The surface this binder covers is an arginine-rich patch of loops, helix and a little strand on a bacterial metallopeptidase family protein.

The target sequence: MRRHEFEKLVLEALAKLPAEFQQHVENLDIVVKRRPSLAERREAGSRQGDALFGLYLGVPLSERGAYYNMALPDRIVIYQEAHERLCSSWEEMVEEVRKTVLHELGHYLGIDEERLEELDLG

The starting design, a 78-residue minibinder: SEEQNRDLAGALREIAQALKNVDDLDDAEEIFKLMVDDYKDVQTYPGSSPAFKADAREVFDYSTRVAAQKGLDPAALQ

This is the structural model for those sequences.
């Protein structure tokens, strides 16, 4: 799909996050890229895999004191092509983007996958 | 590792194929700029083998020709 159509899909996915997570998203830049750079693949390589759906770039909230001279905004990158390859419907892609954002929020918040899943289910 | 370099070389070739197949000129510009950045990264990254650097050069040269054929200015985008 076109970039603008995918960006609308991302907005729909963000609106489906639990309210407490939506507040955290407001403090981040959400950036769409068609596919990752090689540098981004290496940054994520500790997680291993050919498909990269998202990447958190920044300092987790618990570690921010170490970056007092850095003025870069934290961001979550969402990779459009990976979601298009995985998903066959708009609704499926909305849910997968929502899961991608939630996963990357775990890195921002410094919480593990099990805790994120608990908070998402309520 | 050699397997990681082979997988990354495959990723570069996929970028070149995406560039060839795309019809939208703004999307083509984005894909070519990604190829430019990735090529520079390969050439400067200490973990890049000589074989990987050579593969990246061939893919980059091909992508430059494809970009020109689509109406981009590859020299201006580097």
């Amino acid at each position: 799909m076109r970039r603008h159509e995918f960006e609308k899909l991302v907005l729909e996915a963000l609106a489906k996050l639990p309210a407490e997570f939506q507040q955290h998203v407001e403090n981040l830049d959400i950036v769409v890229k068609r596919r990752p750079s090689l540098a981004e693949r290496r940054e994520a390589g500790s997680r291993q895999g050919d498909a990269l759906f998202g990447l958190y770039l920044g300092v987790p909230l618990s570690e921010r004191g170490a970056y007092y001279n850095m003025a870069l905004p934290d961001r979550i990158v969402i990779y459009q092509e990976a979601h298009e390859r995985l998903c066959s419907s708009w609704e499926e892609m909305v849910e997968e983007v929502r899961k991608t954002v939630l996963h990357e929020l775990g890195h921002y918040l410094g919480i593990d996958e099990e805790r994120l899943e608990e908070l998402d289910l309520g | 590792s050699e397997e990681q370099n082979r997988d990354l070389a495959g990723a570069l070739r996929e970028i070149a194929q995406a560039l060839k197949n795309v019809d939208d000129l703004d999307d083509a510009e984005e894909i070519f700029k990604l190829m430019v950045d990735d090529y520079k990264d390969v050439q400067t990254y200490p973990g890049s083998s000589p074989a990987f650097k050579a593969d990246a050069r061939e893919v980059f040269d091909y992508s430059t020709r494809v970009a020109a054929q689509k109406g981009l200015d590859p020299a201006a985008l580097q």

All structures and binding effects described here came from structure-based prediction, and none was measured. Each variant was built on the current lead and compared with it, beginning with the starting design.

With methionine in place of Glu14, the binder was predicted to hold the target less firmly. This helix 1 glutamate only grazed target Arg35 and Arg85, and the variant could not be placed reliably. Such light contacts explained little, though losing a negative charge near arginines may have mattered.

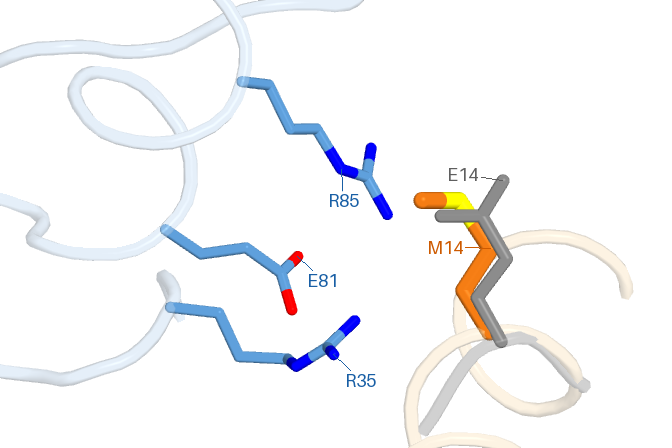
Methionine in place of Glu14, overlaid on the lead's pose near target Arg35, Glu81 and Arg85, with the old side chain gray, the new one orange and target residues blue. The close-ups each come from a single predicted structure, whose polar contacts are dashed; only those that persist from model to model count as bonds in the text.

For histidine in place of Glu30, the predicted binding outlook was negative. The helix 2 glutamate had formed a salt bridge with target Arg3, which a mostly neutral histidine would probably not sustain. No dependable pose emerged.

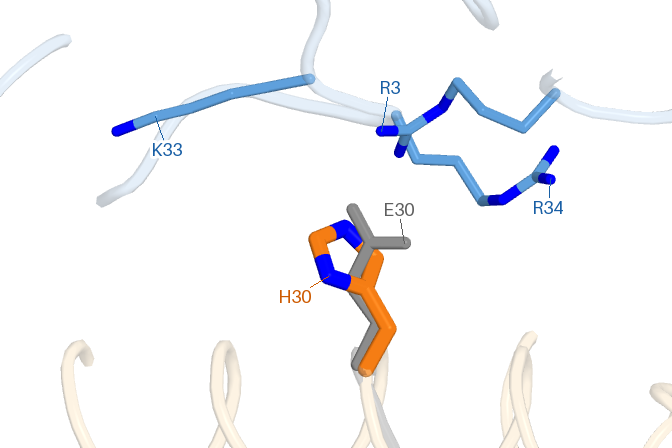
Histidine in place of Glu30, overlaid near target Arg3, Lys33 and Arg34.

The computed verdict on asparagine in place of Asp7, leucine in place of Asp38 and methionine in place of Phe52 was reduced binding. Binder Asp38, on helix 2, had rested against target Ser37 and Leu38 and hydrogen-bonded to that leucine's backbone. Binder Asp7 had no consistent contact, and Phe52 only brushed target Leu38. The lost hydrogen bond was the obvious suspect, but three changes and an uncertain pose left the cause open.

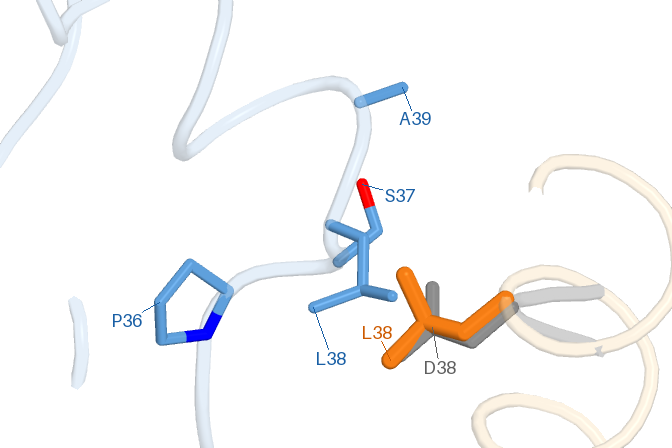
Leucine in place of Asp38, overlaid near target Pro36, Ser37, Leu38 and Ala39.

With phenylalanine in place of Asp38 alone, modelled binding was weaker than for the current lead. No clear pose was found. An aromatic ring cannot replace the aspartate's hydrogen bond to the target backbone, and its bulk may also have interfered.

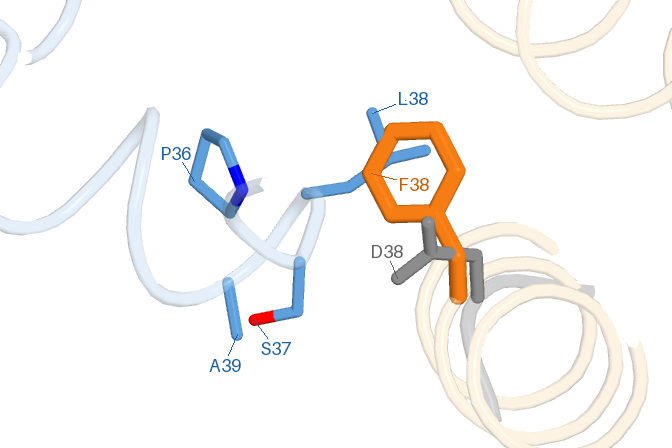
Phenylalanine in place of Asp38, overlaid near target Ser37 and Leu38.

The binder was next modified with glutamate in place of Asp38, and its predicted affinity fell. The charge was preserved, yet the pose became uncertain. Reaching the backbone of target Leu38 apparently depended on side-chain length too, with one extra methylene enough to misplace the carboxylate.

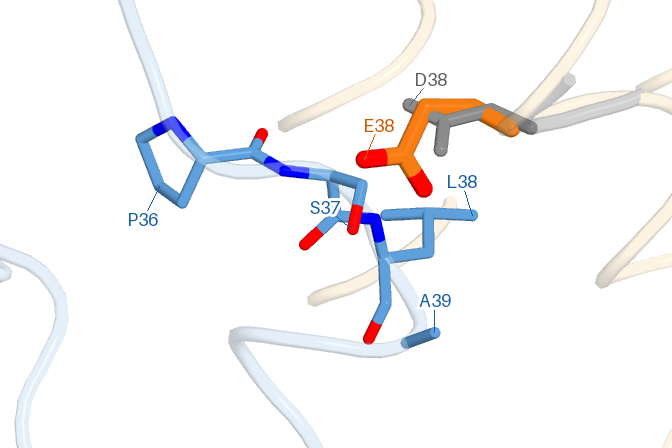
Glutamate in place of Asp38, overlaid near target Ser37 and Leu38.

With glycine in place of Asp41, the binder was expected to grip less firmly. The substitution removed a salt bridge to target Arg42 and left no convincing pose. Glycine's flexibility could also have loosened helix 2.

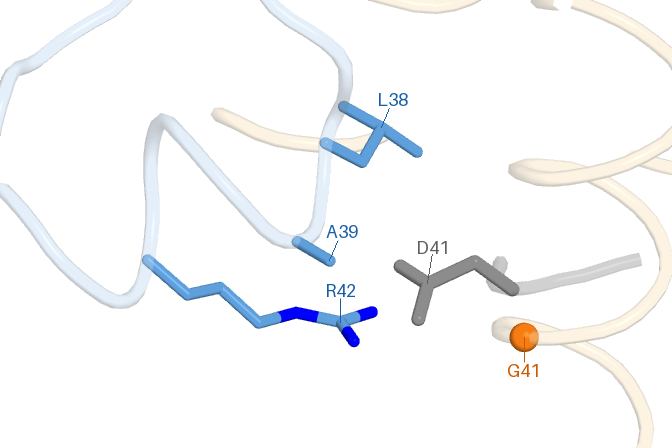
Glycine in place of Asp41, with target Leu38, Ala39 and Arg42.

For glutamate in place of Asp37, the predicted outlook was positive, and this variant became the current lead. The helix 2 aspartate had made no lasting contact, whereas the longer glutamate just reached target Ser37. That hardly explained the gain, although glutamate's greater preference for helices may have helped.

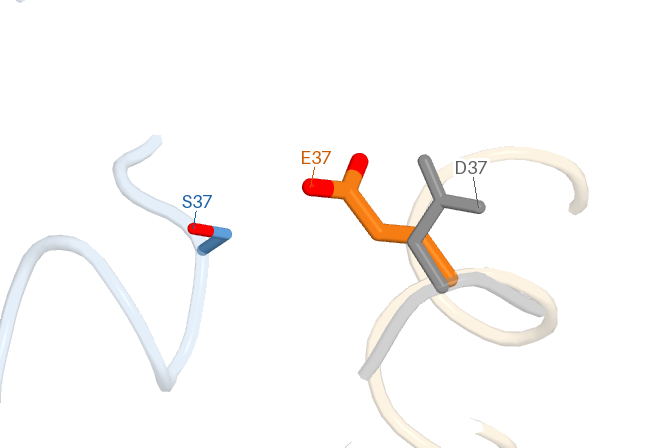
Glutamate in place of Asp37, beside target Ser37.

The computed verdict on glutamate in place of Leu8 was greatly improved binding. The helix 1 leucine had leaned against target Leu38. Glutamate kept that packing and added a salt bridge to target Arg42, suggesting that its hydrocarbon stem and charged tip each found a suitable partner. Nearby, binder Asp7 gained contact with target Arg47 and a hydrogen bond to the backbone of target Gln48, while binder Ala11 settled against that glutamine. The current lead now carried Glu8 and Glu37.

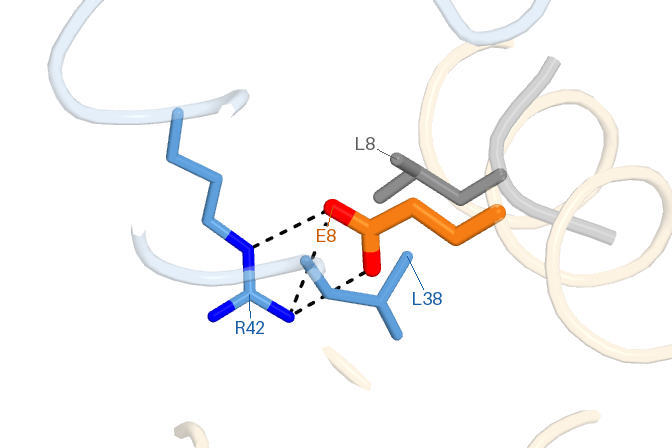
Glutamate in place of Leu8, with target Leu38 and Arg42.

With isoleucine in place of Ala11, predicted binding was about the same as for the current lead, which was retained. Alanine had touched target Gln48, and isoleucine reached target Leu38 and Arg41 as well. However, binder Asp7 lost its newly gained contacts, so the two effects may have cancelled.

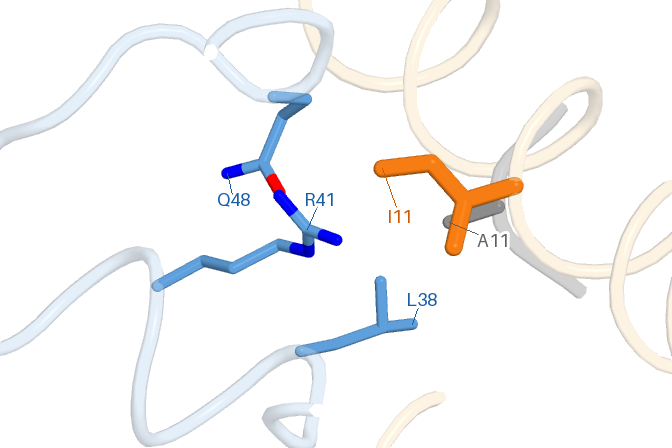
Isoleucine in place of Ala11, with target Leu38, Arg41 and Gln48.

Putting tyrosine in place of Gln4 made the computed affinity fall sharply. The helix 1 glutamine had only skimmed target Arg42, and the variant had no trustworthy pose, so the contacts did not account for the loss.

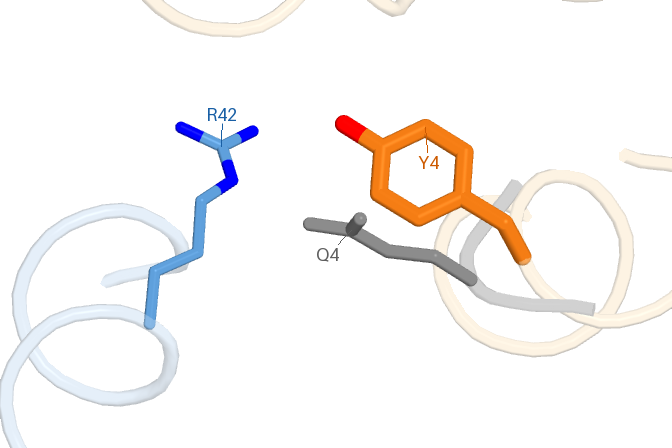
Tyrosine in place of Gln4, overlaid near target Arg42.

With glutamine in place of Glu14, leucine in place of Asp24 and valine in place of Ile31, the binder was predicted to hold on far less firmly. In the current lead, Glu14 made a salt bridge to target Arg35 and a hydrogen bond to target Gln48, the loop residue Asp24 paired with target Arg2, and Ile31 grazed target Arg34. The variant could not be placed reliably. Removing two acids plausibly hurt, but the effects were not separable.

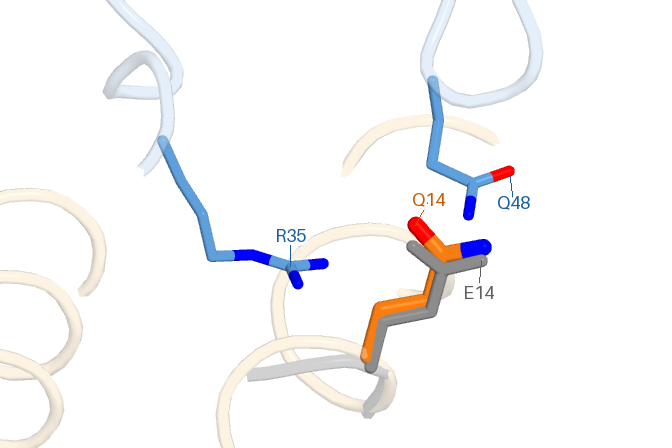
Glutamine in place of Glu14, overlaid near target Arg35 and Gln48.

For isoleucine in place of Ala11, phenylalanine in place of Leu34 and arginine in place of Ala51, the modelled outlook was strongly negative. No clear pose remained. Isoleucine had been tolerated alone, which pointed toward the other substitutions or the combination. Binder Leu34 had fitted against target Arg35 and Ser37, where a ring might be too bulky, while Ala51 on helix 3 had no regular partner.

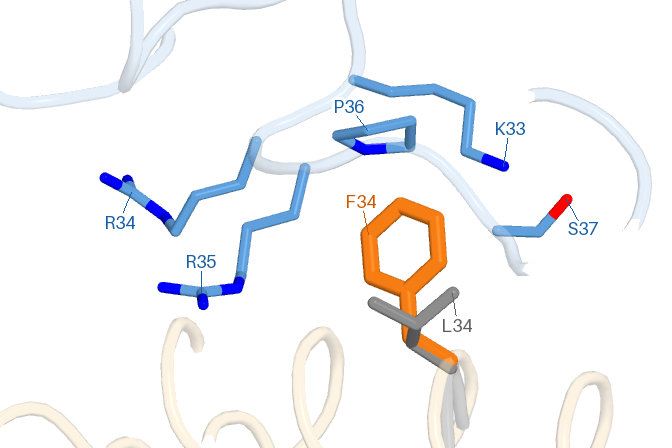
Phenylalanine in place of Leu34, overlaid along target Lys33 through Ser37.

The predicted verdict on arginine in place of Asp24, aspartate in place of Glu30 and asparagine in place of Asp38 was greatly reduced binding. These reversed the charge facing target Arg2, shortened the acid reaching target Arg3 and the backbone of target Arg34, and neutralized the group bonded to target Leu38. The pose was unresolved, and any of the three could have contributed.

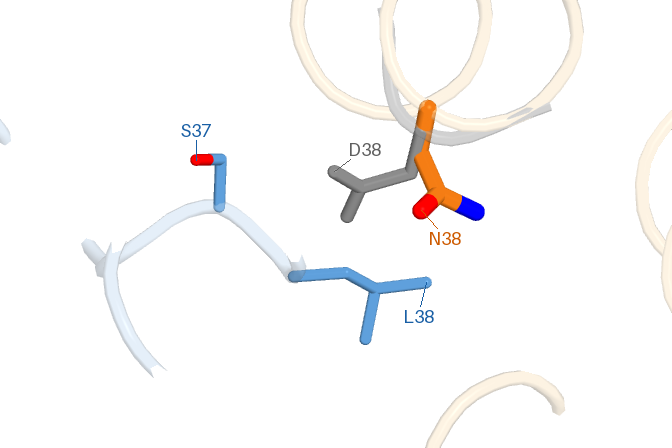
Asparagine in place of Asp38, overlaid near target Ser37 and Leu38.

With tryptophan in place of Asp38, computed binding was far weaker than for the current lead. Like phenylalanine and glutamate, it gave no dependable pose, supporting the idea that the site beside target Ser37 and Leu38 suited a short hydrogen-bond acceptor.

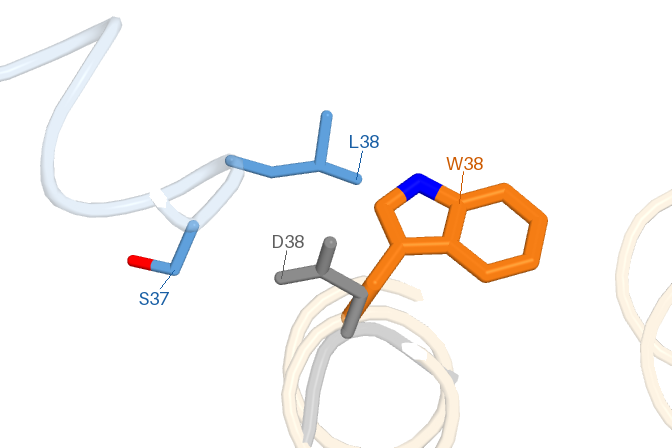
Tryptophan in place of Asp38, overlaid near target Ser37 and Leu38.

When the binder received asparagine in place of Tyr45, its predicted affinity held steady, and the current lead stayed. The loop tyrosine had lain against target Arg42, which asparagine scarcely reached, so that packing seemed to contribute little.

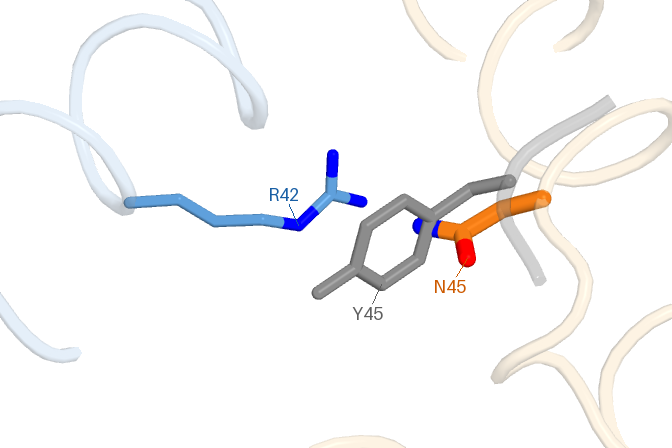
Asparagine in place of Tyr45, beside target Arg42.

With threonine in place of Glu14, the binder was modelled as holding the target much less firmly. Its placement was uncertain. Short, neutral and less suited to helices, threonine was presumably a poor stand-in for the acid that engaged target Arg35 and Gln48.

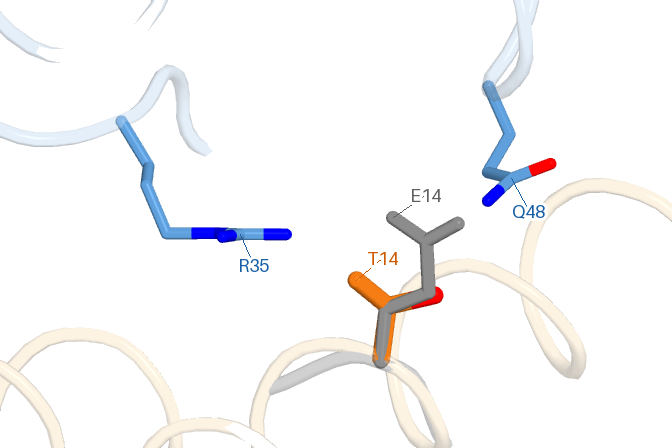
Threonine in place of Glu14, overlaid near target Arg35 and Gln48.

For aspartate in place of Glu14, the predicted outlook was neutral, and glutamate was kept. Aspartate preserved the hydrogen bond to target Gln48 but lost the salt bridge to target Arg35. Alongside methionine and threonine, this suggested that having a carboxylate here mattered more than that particular bridge.

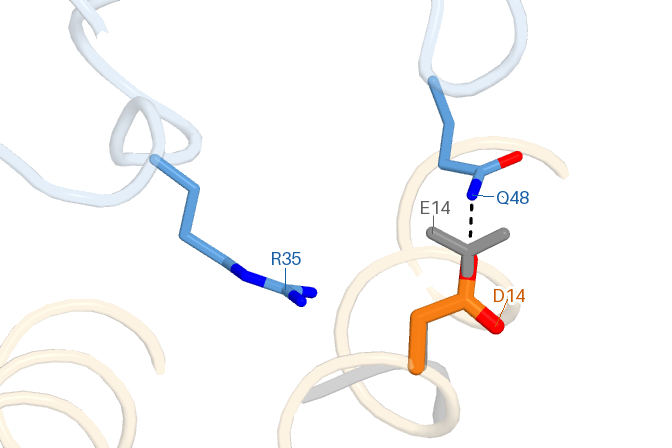
Aspartate in place of Glu14, with target Arg35 and Gln48.

The computed verdict on aspartate in place of binder Lys33 was sharply reduced binding. The lysine had no persistent target contact and the variant no reliable pose, so the interface offered no explanation. Another acid may have destabilized the already acidic helix 2.

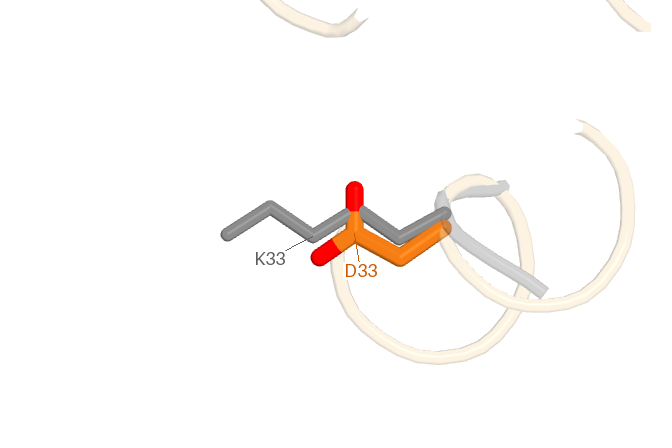
Aspartate in place of binder Lys33, overlaid on the lead's pose with no target residue close enough to draw.

With isoleucine in place of Gly10, isoleucine in place of Ala11 and arginine in place of Ile31, predicted binding was stronger than for the current lead, and all three were kept. Ile10 nestled against target Gln48, which glycine had hardly touched, and Ile11 again reached target Leu38, Arg41 and Gln48. Arg31 lay along target Arg34 and formed a salt bridge with target Glu81, despite the nearby positive charges of target Arg34 and Arg35. Binder Asp27 gained packing against target Arg34, while Asp7 lost its packing on target Arg47 and its backbone hydrogen bond. Since Ile11 alone had been neutral, the gain probably required at least one of its companions.

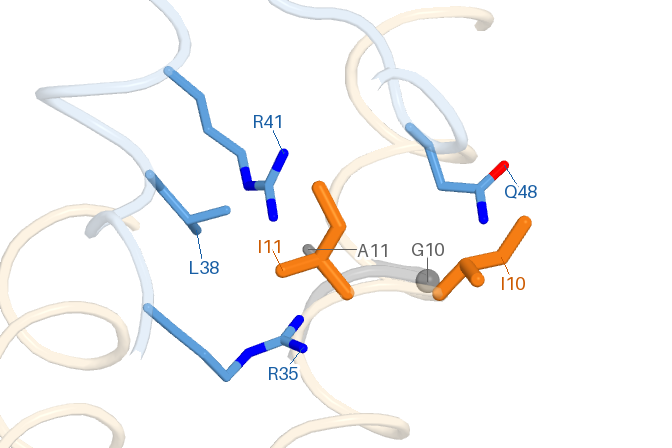
Isoleucine in place of both Gly10 and Ala11, with target Arg35, Leu38, Arg41 and Gln48.

That variant was the best overall, carrying Glu8, Ile10, Ile11, Arg31 and Glu37, and was predicted to bind far better than the start, with a confidently modelled interface. Its sequence: SEEQNRDEAIILREIAQALKNVDDLDDAEERFKLMVEDYKDVQTYPGSSPAFKADAREVFDYSTRVAAQKGLDPAALQ

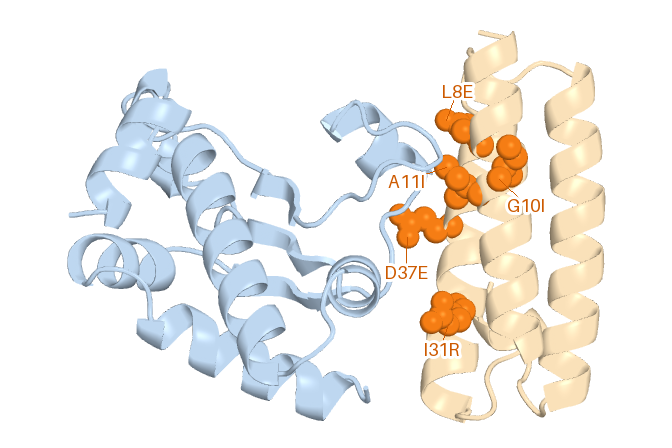
The final complex, with the target pale blue, the binder pale orange and side chains that differ from the start as orange spheres.

Overall, the predictions favored two binder helices presenting well-placed acids to the target's arginines: Glu8 and Asp41 toward target Arg42, Glu30 toward target Arg3 and Arg34, and either acid at position 14 near target Arg35 and Gln48. They preferred aspartate at binder position 38, bonded to the target backbone, over every replacement tried, and glutamate over aspartate at 37. Binder Leu12 and Leu34 supplied nonpolar packing, while Ile10, Ile11 and Arg31 were favored as a set and Tyr45 appeared replaceable. The predictions argued against neutralizing the acids at 14, 30 and 41, enlarging residue 38, or putting tyrosine at 4. Nor did they favor negative charge everywhere: aspartate at binder position 33 fared badly even against this positively charged surface.